Substitutions in a nanobody designed against an actinomycete acyl carrier protein

The target is an acyl carrier protein from Actinomycetes, or possibly one domain of it.

Target sequence: MTTLTEDQLFDRVRAAWAEVLDVDDPGSLDPDQNFLEAGGSSLLLIMLWEDLHELTERSLRVADLFQHATIRAQARLLAGGGEEPRQQVTGASQRRALLGRARTAEVPRPS

Starting nanobody (VHH) sequence: EVQLVESGGGLVQPGGSLRLSCAASGFTFSSSSFGWFRQAPGQEREFVALITAKTGPSDYEDSAKGRFTISRDNAKNTVYLQMNSLKPEDTGVYFCAAFRRGEGARRRLFYWGQGTQVTVSS

Predicted starting complex, target first:
């Protein structure tokens, strides 16, 4: 059978955000607003993860929702599409490498 | 009534190990997801580890990966956190949390235990 499309996942993610954030109308949520700016917290993000992990066959990490922090980004992530350069098997390691590149260009010491 | 009772905390030297237990009662264990959180003095509770219902996927905060293992025993209604290679920054009160869907206006239900102290110090 077919998996959910990105548009179908968008609707599911938006509904899950509304439920977690206790918002009556999912349509009132800005799909490009960061979850924390929309009134979320790290606890609520874990509850969001509880709702979202069953929407995809891929392994979904709590950290992925920090990295893809908007409704639109999460829908793309769940669709399995998302730009792979930001979602490689070593995504956290890739981000550490990017932060560490300061050792070569600007900051005298790596952070 | 819902109860989550943590145990297994204590004082341990850096590099040591502890196994935390969370005994649950008063709700359907196998259909619930569980998490461990820790709270250092003056800080918010931080996510440590999560295990889904039906022995589904687990996840960990980055510093716990490779050192901590969350598990559940549905026959004993108990969730565990095996903590190895403990560091001073792991010090805090560790809380078990249970997550369930409610119905109607209470779509988010979670419960906290009382916490167990873990101190990692030489």

The site is mostly helical. Target Leu43, Ile46, Met47, Trp49 and Val62 form a hydrophobic patch, bordered by the acidic Glu19, Glu50 and Asp51 and by His53 and Arg61. All structures and binding effects described here are predicted by computation, not measured experimentally. Residues are numbered sequentially along each chain, not by an antibody scheme. Each variant carries substitutions in the nanobody and is compared with the parent sequence, the best design up to that point.

(1) R101S and F110R alter CDR3, where Arg101 forms a salt bridge with target Asp51 and Phe110 rests on target Leu43 and Met47. The pair is disfavored by the calculation and discarded. No reliable binding geometry emerges, but placing a charge on the hydrophobic patch and removing an ion pair could both be costly.

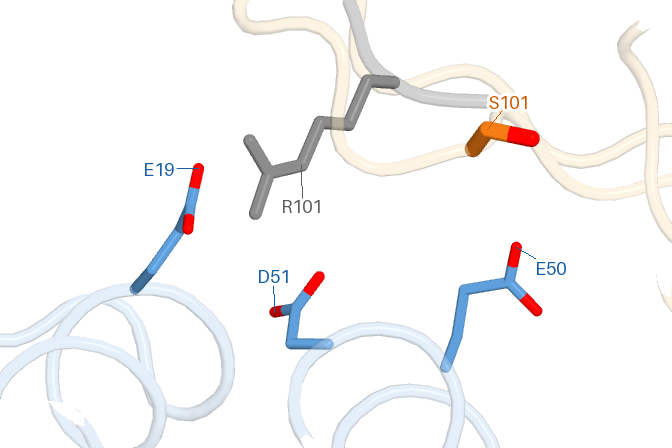
R101S overlaid on the parent pose, with the old side chain gray, the new one orange, and target Glu19, Glu50 and Asp51 blue. In every panel, a dashed line is a polar contact in that particular model; the text counts only contacts that most of the models share.

(2) S33K replaces a CDR1 serine that hydrogen-bonds to target Glu50. This variant is a poorer predicted binder and is not kept. Its placement on the target is uncertain. Although lysine complements glutamate in charge, the position may lack room for so long a side chain.

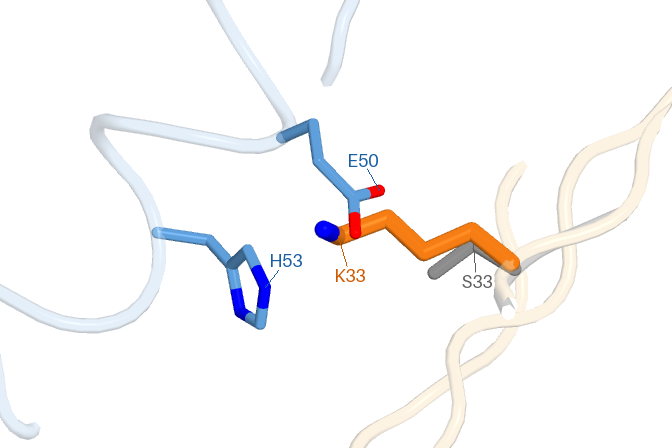
S33K overlaid on the parent pose, with target Glu50 and His53.

(3) L50Y enlarges a CDR2 residue lying against target Trp49, and F99L trims a CDR3 residue touching target Ile46. Predicted binding is essentially unchanged, so the parent sequence stays. In a shifted pose, Tyr50 reaches target Ile46, Trp49 and Val62, and Leu99 meets target Leu43, Ile46 and Met47. Binder Phe47 loses target Val62, suggesting that hydrophobic packing is rearranged without net gain.

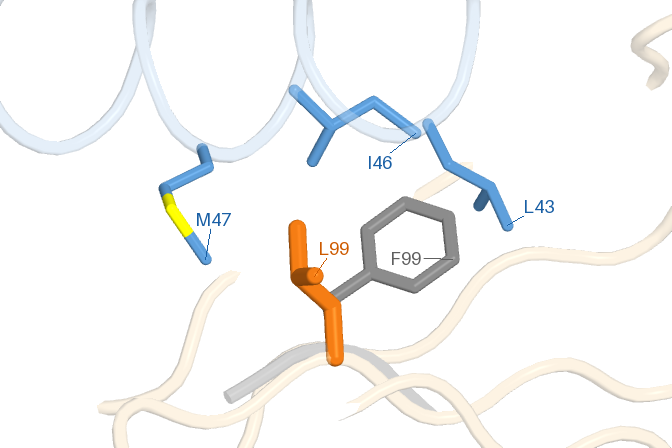
F99L with target Leu43, Ile46 and Met47, the parent superimposed on the new pose.

(4) P57K exchanges a CDR2 proline that has no persistent target contact. The substitution is predicted to boost binding and enters the parent sequence. Lys57 also lacks a steady partner here, but the pose moves and binder Lys54 gains a salt bridge to target Glu54. Releasing proline's backbone constraint, or adding positive charge near an acidic surface, may be responsible.

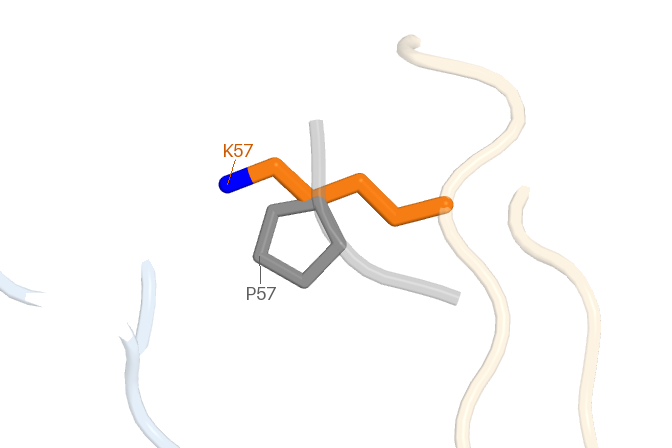
P57K, with no target residue near enough to be drawn.

(5) F99K and F110Y make two CDR3 positions more polar; their phenylalanines touch target Ile46 and Leu43, respectively. The calculation strongly disfavors this variant, which is dropped. No dependable pose is obtained. Burying a lysine charge against the hydrophobic patch is a plausible penalty, though the tyrosine hydroxyl may also contribute.

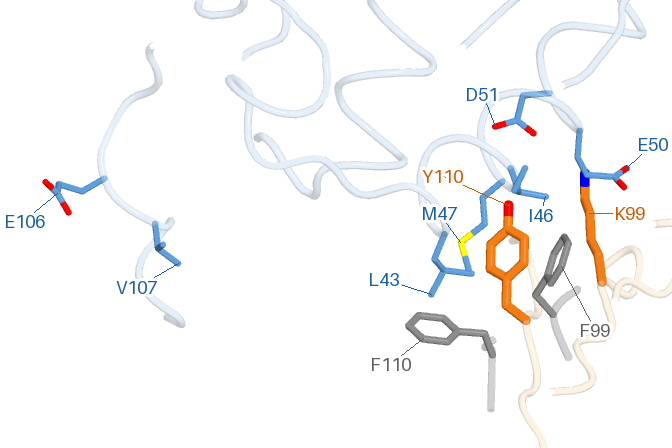
F99K and F110Y with target residues including Leu43, Ile46, Met47 and Glu50.

(6) T52V, F99L and R108K are introduced together. Beforehand, Thr52 contacts target Trp49, Phe99 target Ile46, and Arg108 target Glu19 and Met47. The result is a better predicted binder, and all three are carried forward. The nanobody repositions so that Val52 lies against target Trp49, Glu50 and His53, and Leu99 against target Met47 and Glu50. Lys108 keeps the Met47 contact and forms salt bridges with target Glu50 and Asp51, while binder Arg101 gives up its bridge to the latter. Lysine seems suited to this boundary, offering a nonpolar stem to the methionine and a charged tip to the acids, but its contribution is not isolated.

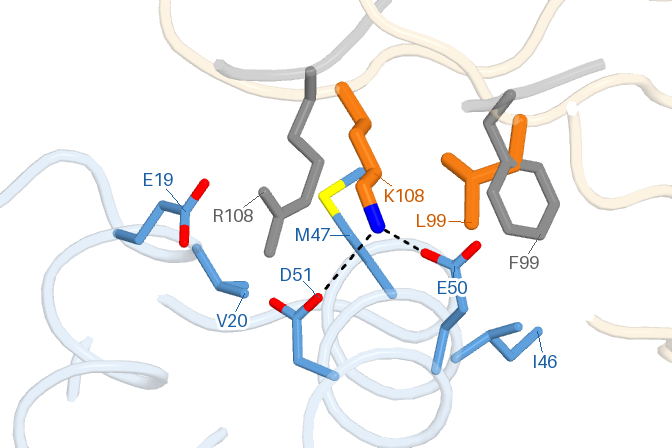
R108K and F99L with target residues including Ile46, Met47, Glu50 and Asp51.

(7) S33A, R107Q and F110M change the serine hydrogen-bonded to target Glu50, an arginine bonded to the backbone of target Val20, and the ring covering target Leu43 and Ile46. Together they are predicted to diminish binding and are not retained. With the pose shifted, Ala33 only grazes target Glu50, Gln107 has no stable partner, and Met110 contacts target Leu43 and Met47. The lost hydrogen bonds are a likely cause, perhaps along with the loss of the rigid ring.

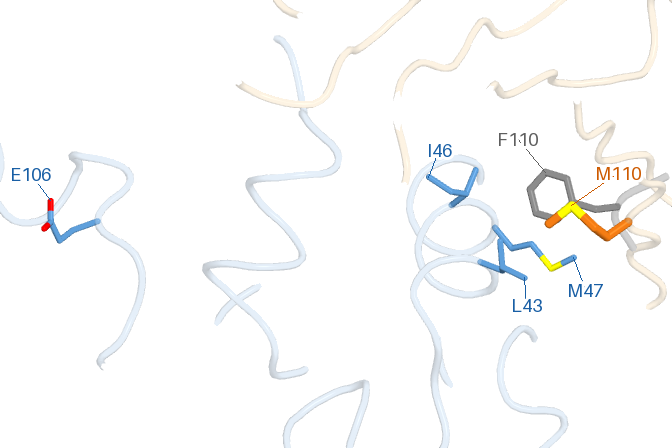
F110M with target Leu43, Ile46, Met47 and Glu106.

(8) L50P, D59E and F110W span CDR2 and CDR3. Leu50 touches target Ile46 and Trp49, and Phe110 target Leu43 and Ile46. Asp59 lies against target Trp49, ion-pairs with target Arg61 and hydrogen-bonds to the backbone of target Val62. A poorer predicted binder results, and the parent sequence stands. Pro50 and Trp110 keep their hydrophobic partners, the latter adding a hydrogen bond to the target Leu43 backbone. Glu59 loses the polar interactions, and the backbone of binder Tyr60 releases target Arg61. Proline may distort the strand, or the larger side chains may fit less well.

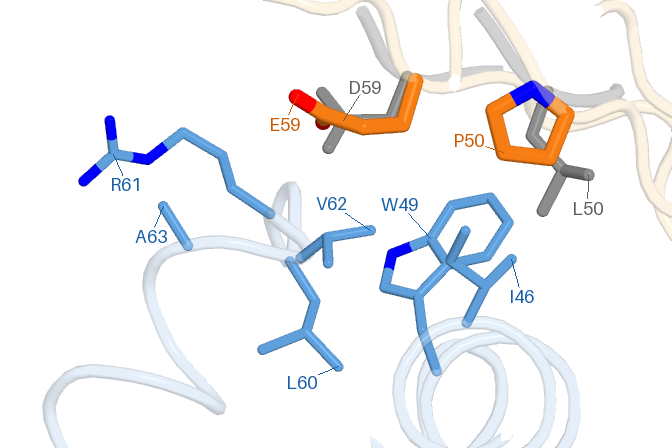
D59E and L50P with target residues including Ile46, Trp49, Arg61 and Val62.

(9) T55G, G102P and L109K replace a threonine hydrogen-bonded to target His53, a glycine without steady contact, and a leucine that just brushes target Met47. Favored by the calculation, this variant becomes the parent sequence. None of the new residues makes a substantial contact, but the pose adjusts and binder Arg106 forms a salt bridge with target Asp22. The benefit is probably indirect, through loop conformation or overall charge.

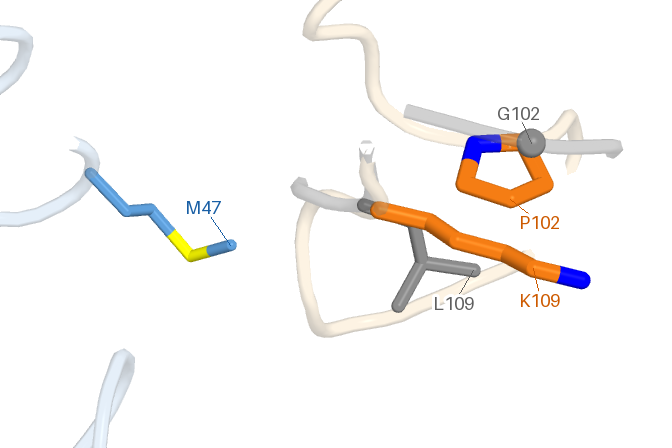
L109K and G102P with target Met47, the parent superimposed on the new pose.

(10) K57Y and K109E remove two lysines. Lys57 by now hydrogen-bonds to the backbone of target His53, whereas Lys109 scarcely reaches target Met47. The calculation shows no clear preference, and neither substitution is kept. Tyr57 leans on target His53 and Glu109 has no lasting contact. Ring packing may offset the lost bond, and positive charge at 109 appears dispensable.

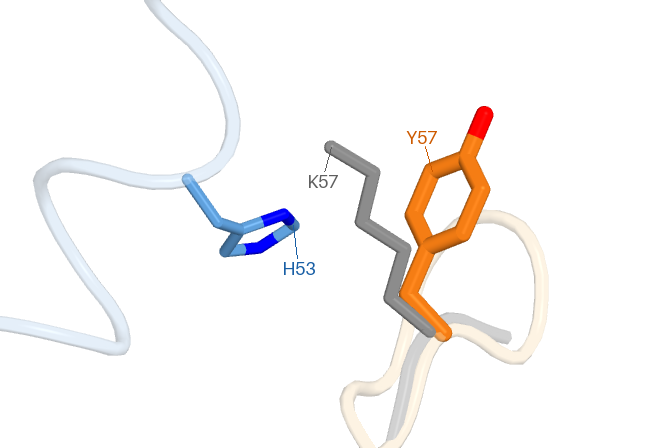
K57Y with target His53, the parent superimposed on the new pose.

(11) A53P alters a CDR2 alanine that does not consistently touch the target. Predicted binding stays about level, and alanine is retained. Pro53 likewise finds no partner, so the loop seems to tolerate the constraint without benefiting.

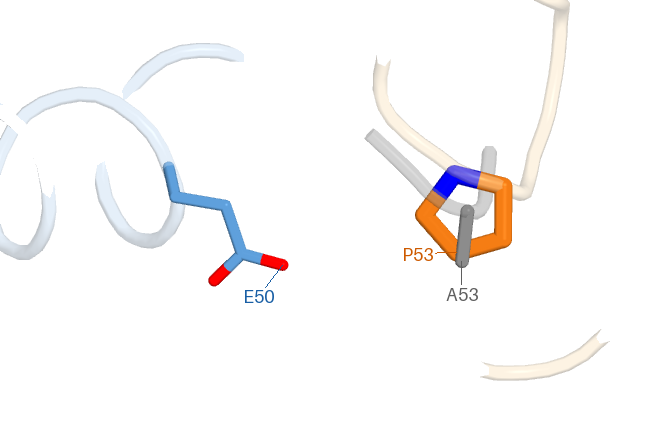
A53P with target Glu50.

(12) K57R and D59Y change the CDR2 residues that hydrogen-bond to the target backbone at His53 and Val62, respectively; Asp59 also pairs with target Arg61. The combination is predicted to diminish binding and is set aside. Arg57 bonds to the backbone of target His53 and Glu57, while Tyr59 makes only packing contacts. Binder Phe47, Leu50 and Tyr60 lose their respective contacts with target Val62, Ile46 and Arg61, suggesting that the added bulk disturbs neighboring interactions.

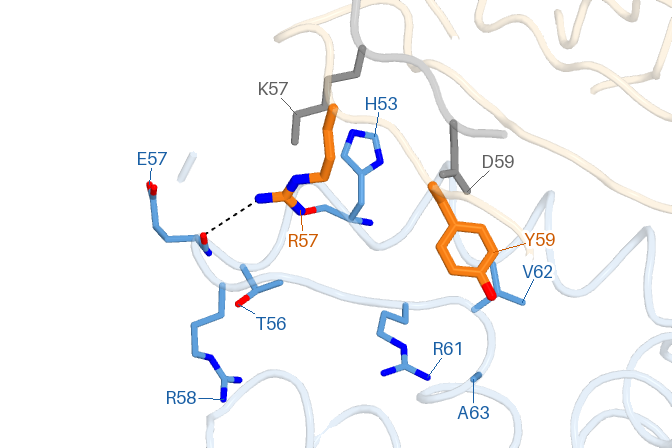
D59Y and K57R with target residues including His53, Glu57, Arg61 and Val62.

(13) K108Y and F110Y put tyrosines in place of the lysine bridging target Glu50 and Asp51 and the phenylalanine on target Leu43 and Met47. This is a much poorer predicted binder and is rejected. Tyr108 hydrogen-bonds to target Asp51 and the Met47 backbone, Tyr110 keeps the same partners, and in the altered pose binder Arg101 regains target Asp51. These contacts may not repay the loss of lysine's salt bridges, and a hydroxyl at 110 may suit its nonpolar surroundings poorly.

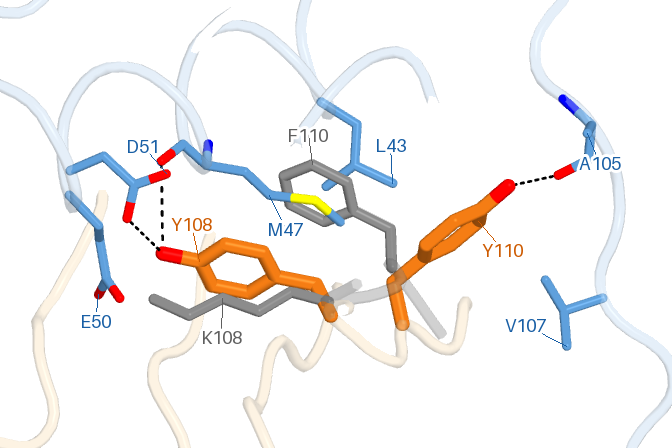
K108Y and F110Y with target residues including Leu43, Met47, Glu50 and Asp51, the parent superimposed on the new pose.

(14) G56D and S58T modify two CDR2 positions that lack steady target contacts. The pair is favored by the calculation and joins the parent sequence. Neither new residue engages the target consistently, but Lys57, between them, gains a hydrogen bond to the backbone of target Thr56. The less flexible flanking residues may help to orient it.

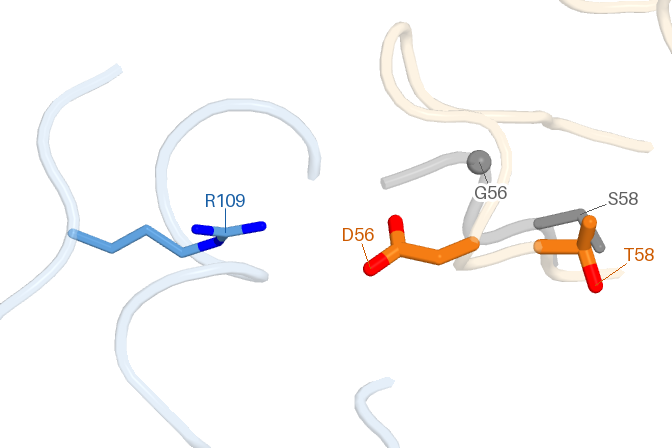
G56D and S58T with target Arg109.

(15) K54D and K57L replace Lys54, now without a steady partner, and Lys57, which bonds to the backbone of target His53 and Thr56. The variant is disfavored by the calculation, so both lysines stay. Asp54 makes no stable contact, and Leu57 touches target Trp49 and His53 but has no side-chain hydrogen-bond donor. The missing bonds and a more negative loop facing an acidic target could both matter.

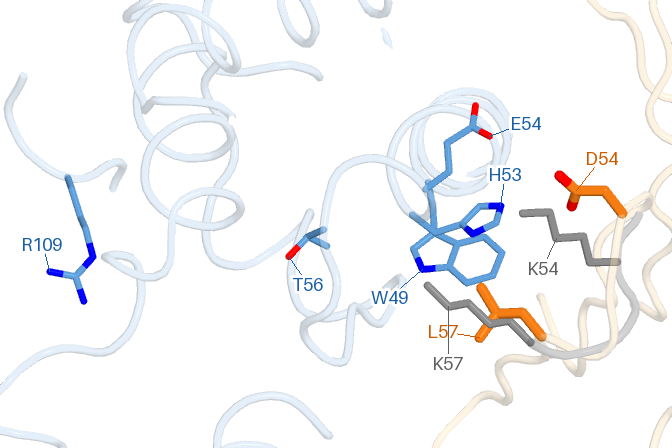
K57L and K54D with target residues including Trp49, His53, Glu54 and Thr56.

(16) D59A truncates the aspartate that contacts target Trp49, pairs with target Arg61 and bonds to the target Val62 backbone. The substitution is predicted to leave binding about the same and is not adopted. Ala59 retains only the Trp49 contact, and binder Tyr60 and Asp62 also lose their links to target Arg61. This polar network apparently contributes little net binding, perhaps because water competes for it.

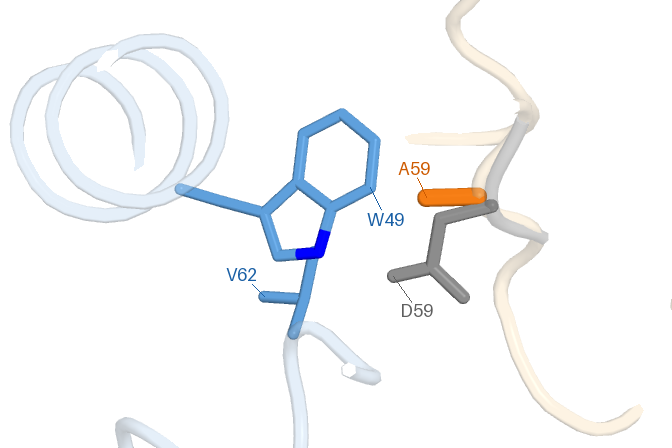
D59A with target Trp49 and Val62, the parent superimposed on the new pose.

(17) K57Y and T58P replace the lysine bonded to the backbone of target His53 and Thr56 and its neighbor, which has no steady contact. The variant is a poorer predicted binder and is not kept. Tyr57 instead rests on target Trp49 and hydrogen-bonds to target Ser59, while Pro58 remains unengaged. Because tyrosine is tolerated in variant 10, the proline or the loss of the more recent Thr56 bond may explain the difference.

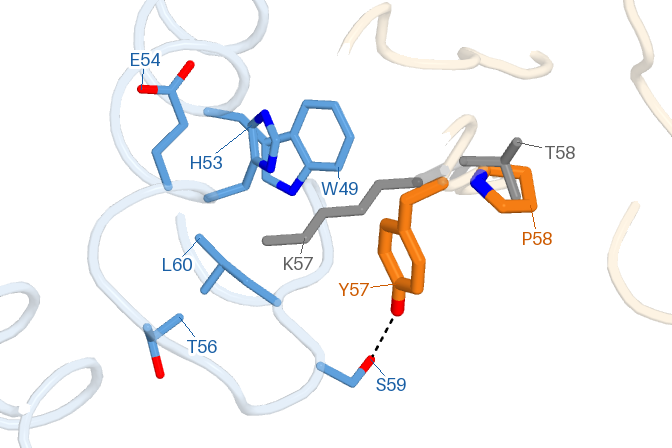
K57Y and T58P with target residues including Trp49, His53, Thr56 and Ser59.

The best design overall is variant 14, which carries T52V, T55G, G56D, P57K, S58T, F99L, G102P, R108K and L109K. It is a far better predicted binder than the starting nanobody, and its interface is modelled with confidence.

Final sequence: EVQLVESGGGLVQPGGSLRLSCAASGFTFSSSSFGWFRQAPGQEREFVALIVAKGDKTDYEDSAKGRFTISRDNAKNTVYLQMNSLKPEDTGVYFCAALRRPEGARRKKFYWGQGTQVTVSS

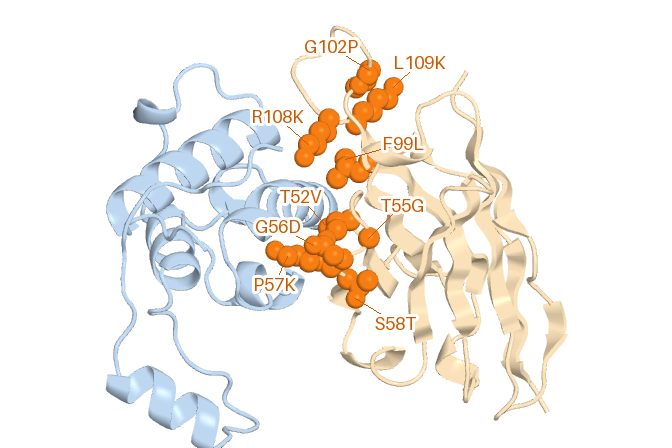
The final complex, with the target pale blue, the nanobody pale orange and side chains that differ from the start as orange spheres.

The predictions favor a binder with a nonpolar center. Framework Phe37, Phe47 and Trp112, together with CDR residues Leu50, Val52, Leu99 and Phe110, cover the target's hydrophobic patch. Position 99 accepts leucine or phenylalanine. Phenylalanine is the safest choice at 110, since every variant replacing it is disfavored, although each also carries other substitutions.

Around that center, the favored designs present a small hydrogen-bond donor at 33 to target Glu50, a lysine at 108 to target Glu50 and Asp51, and long donors at 57 and 107 to the target backbone. Loop positions without direct contacts also appear to help, whereas the salt bridge from Asp59 seems dispensable. The calculations argue against lysine at 33 and, less certainly because the substitutions come in combination, against charge at 99 or 110, tyrosine at 108 or 110, larger residues at 59, proline at 50 or 58, and removing the lysines at 54 and 57 together.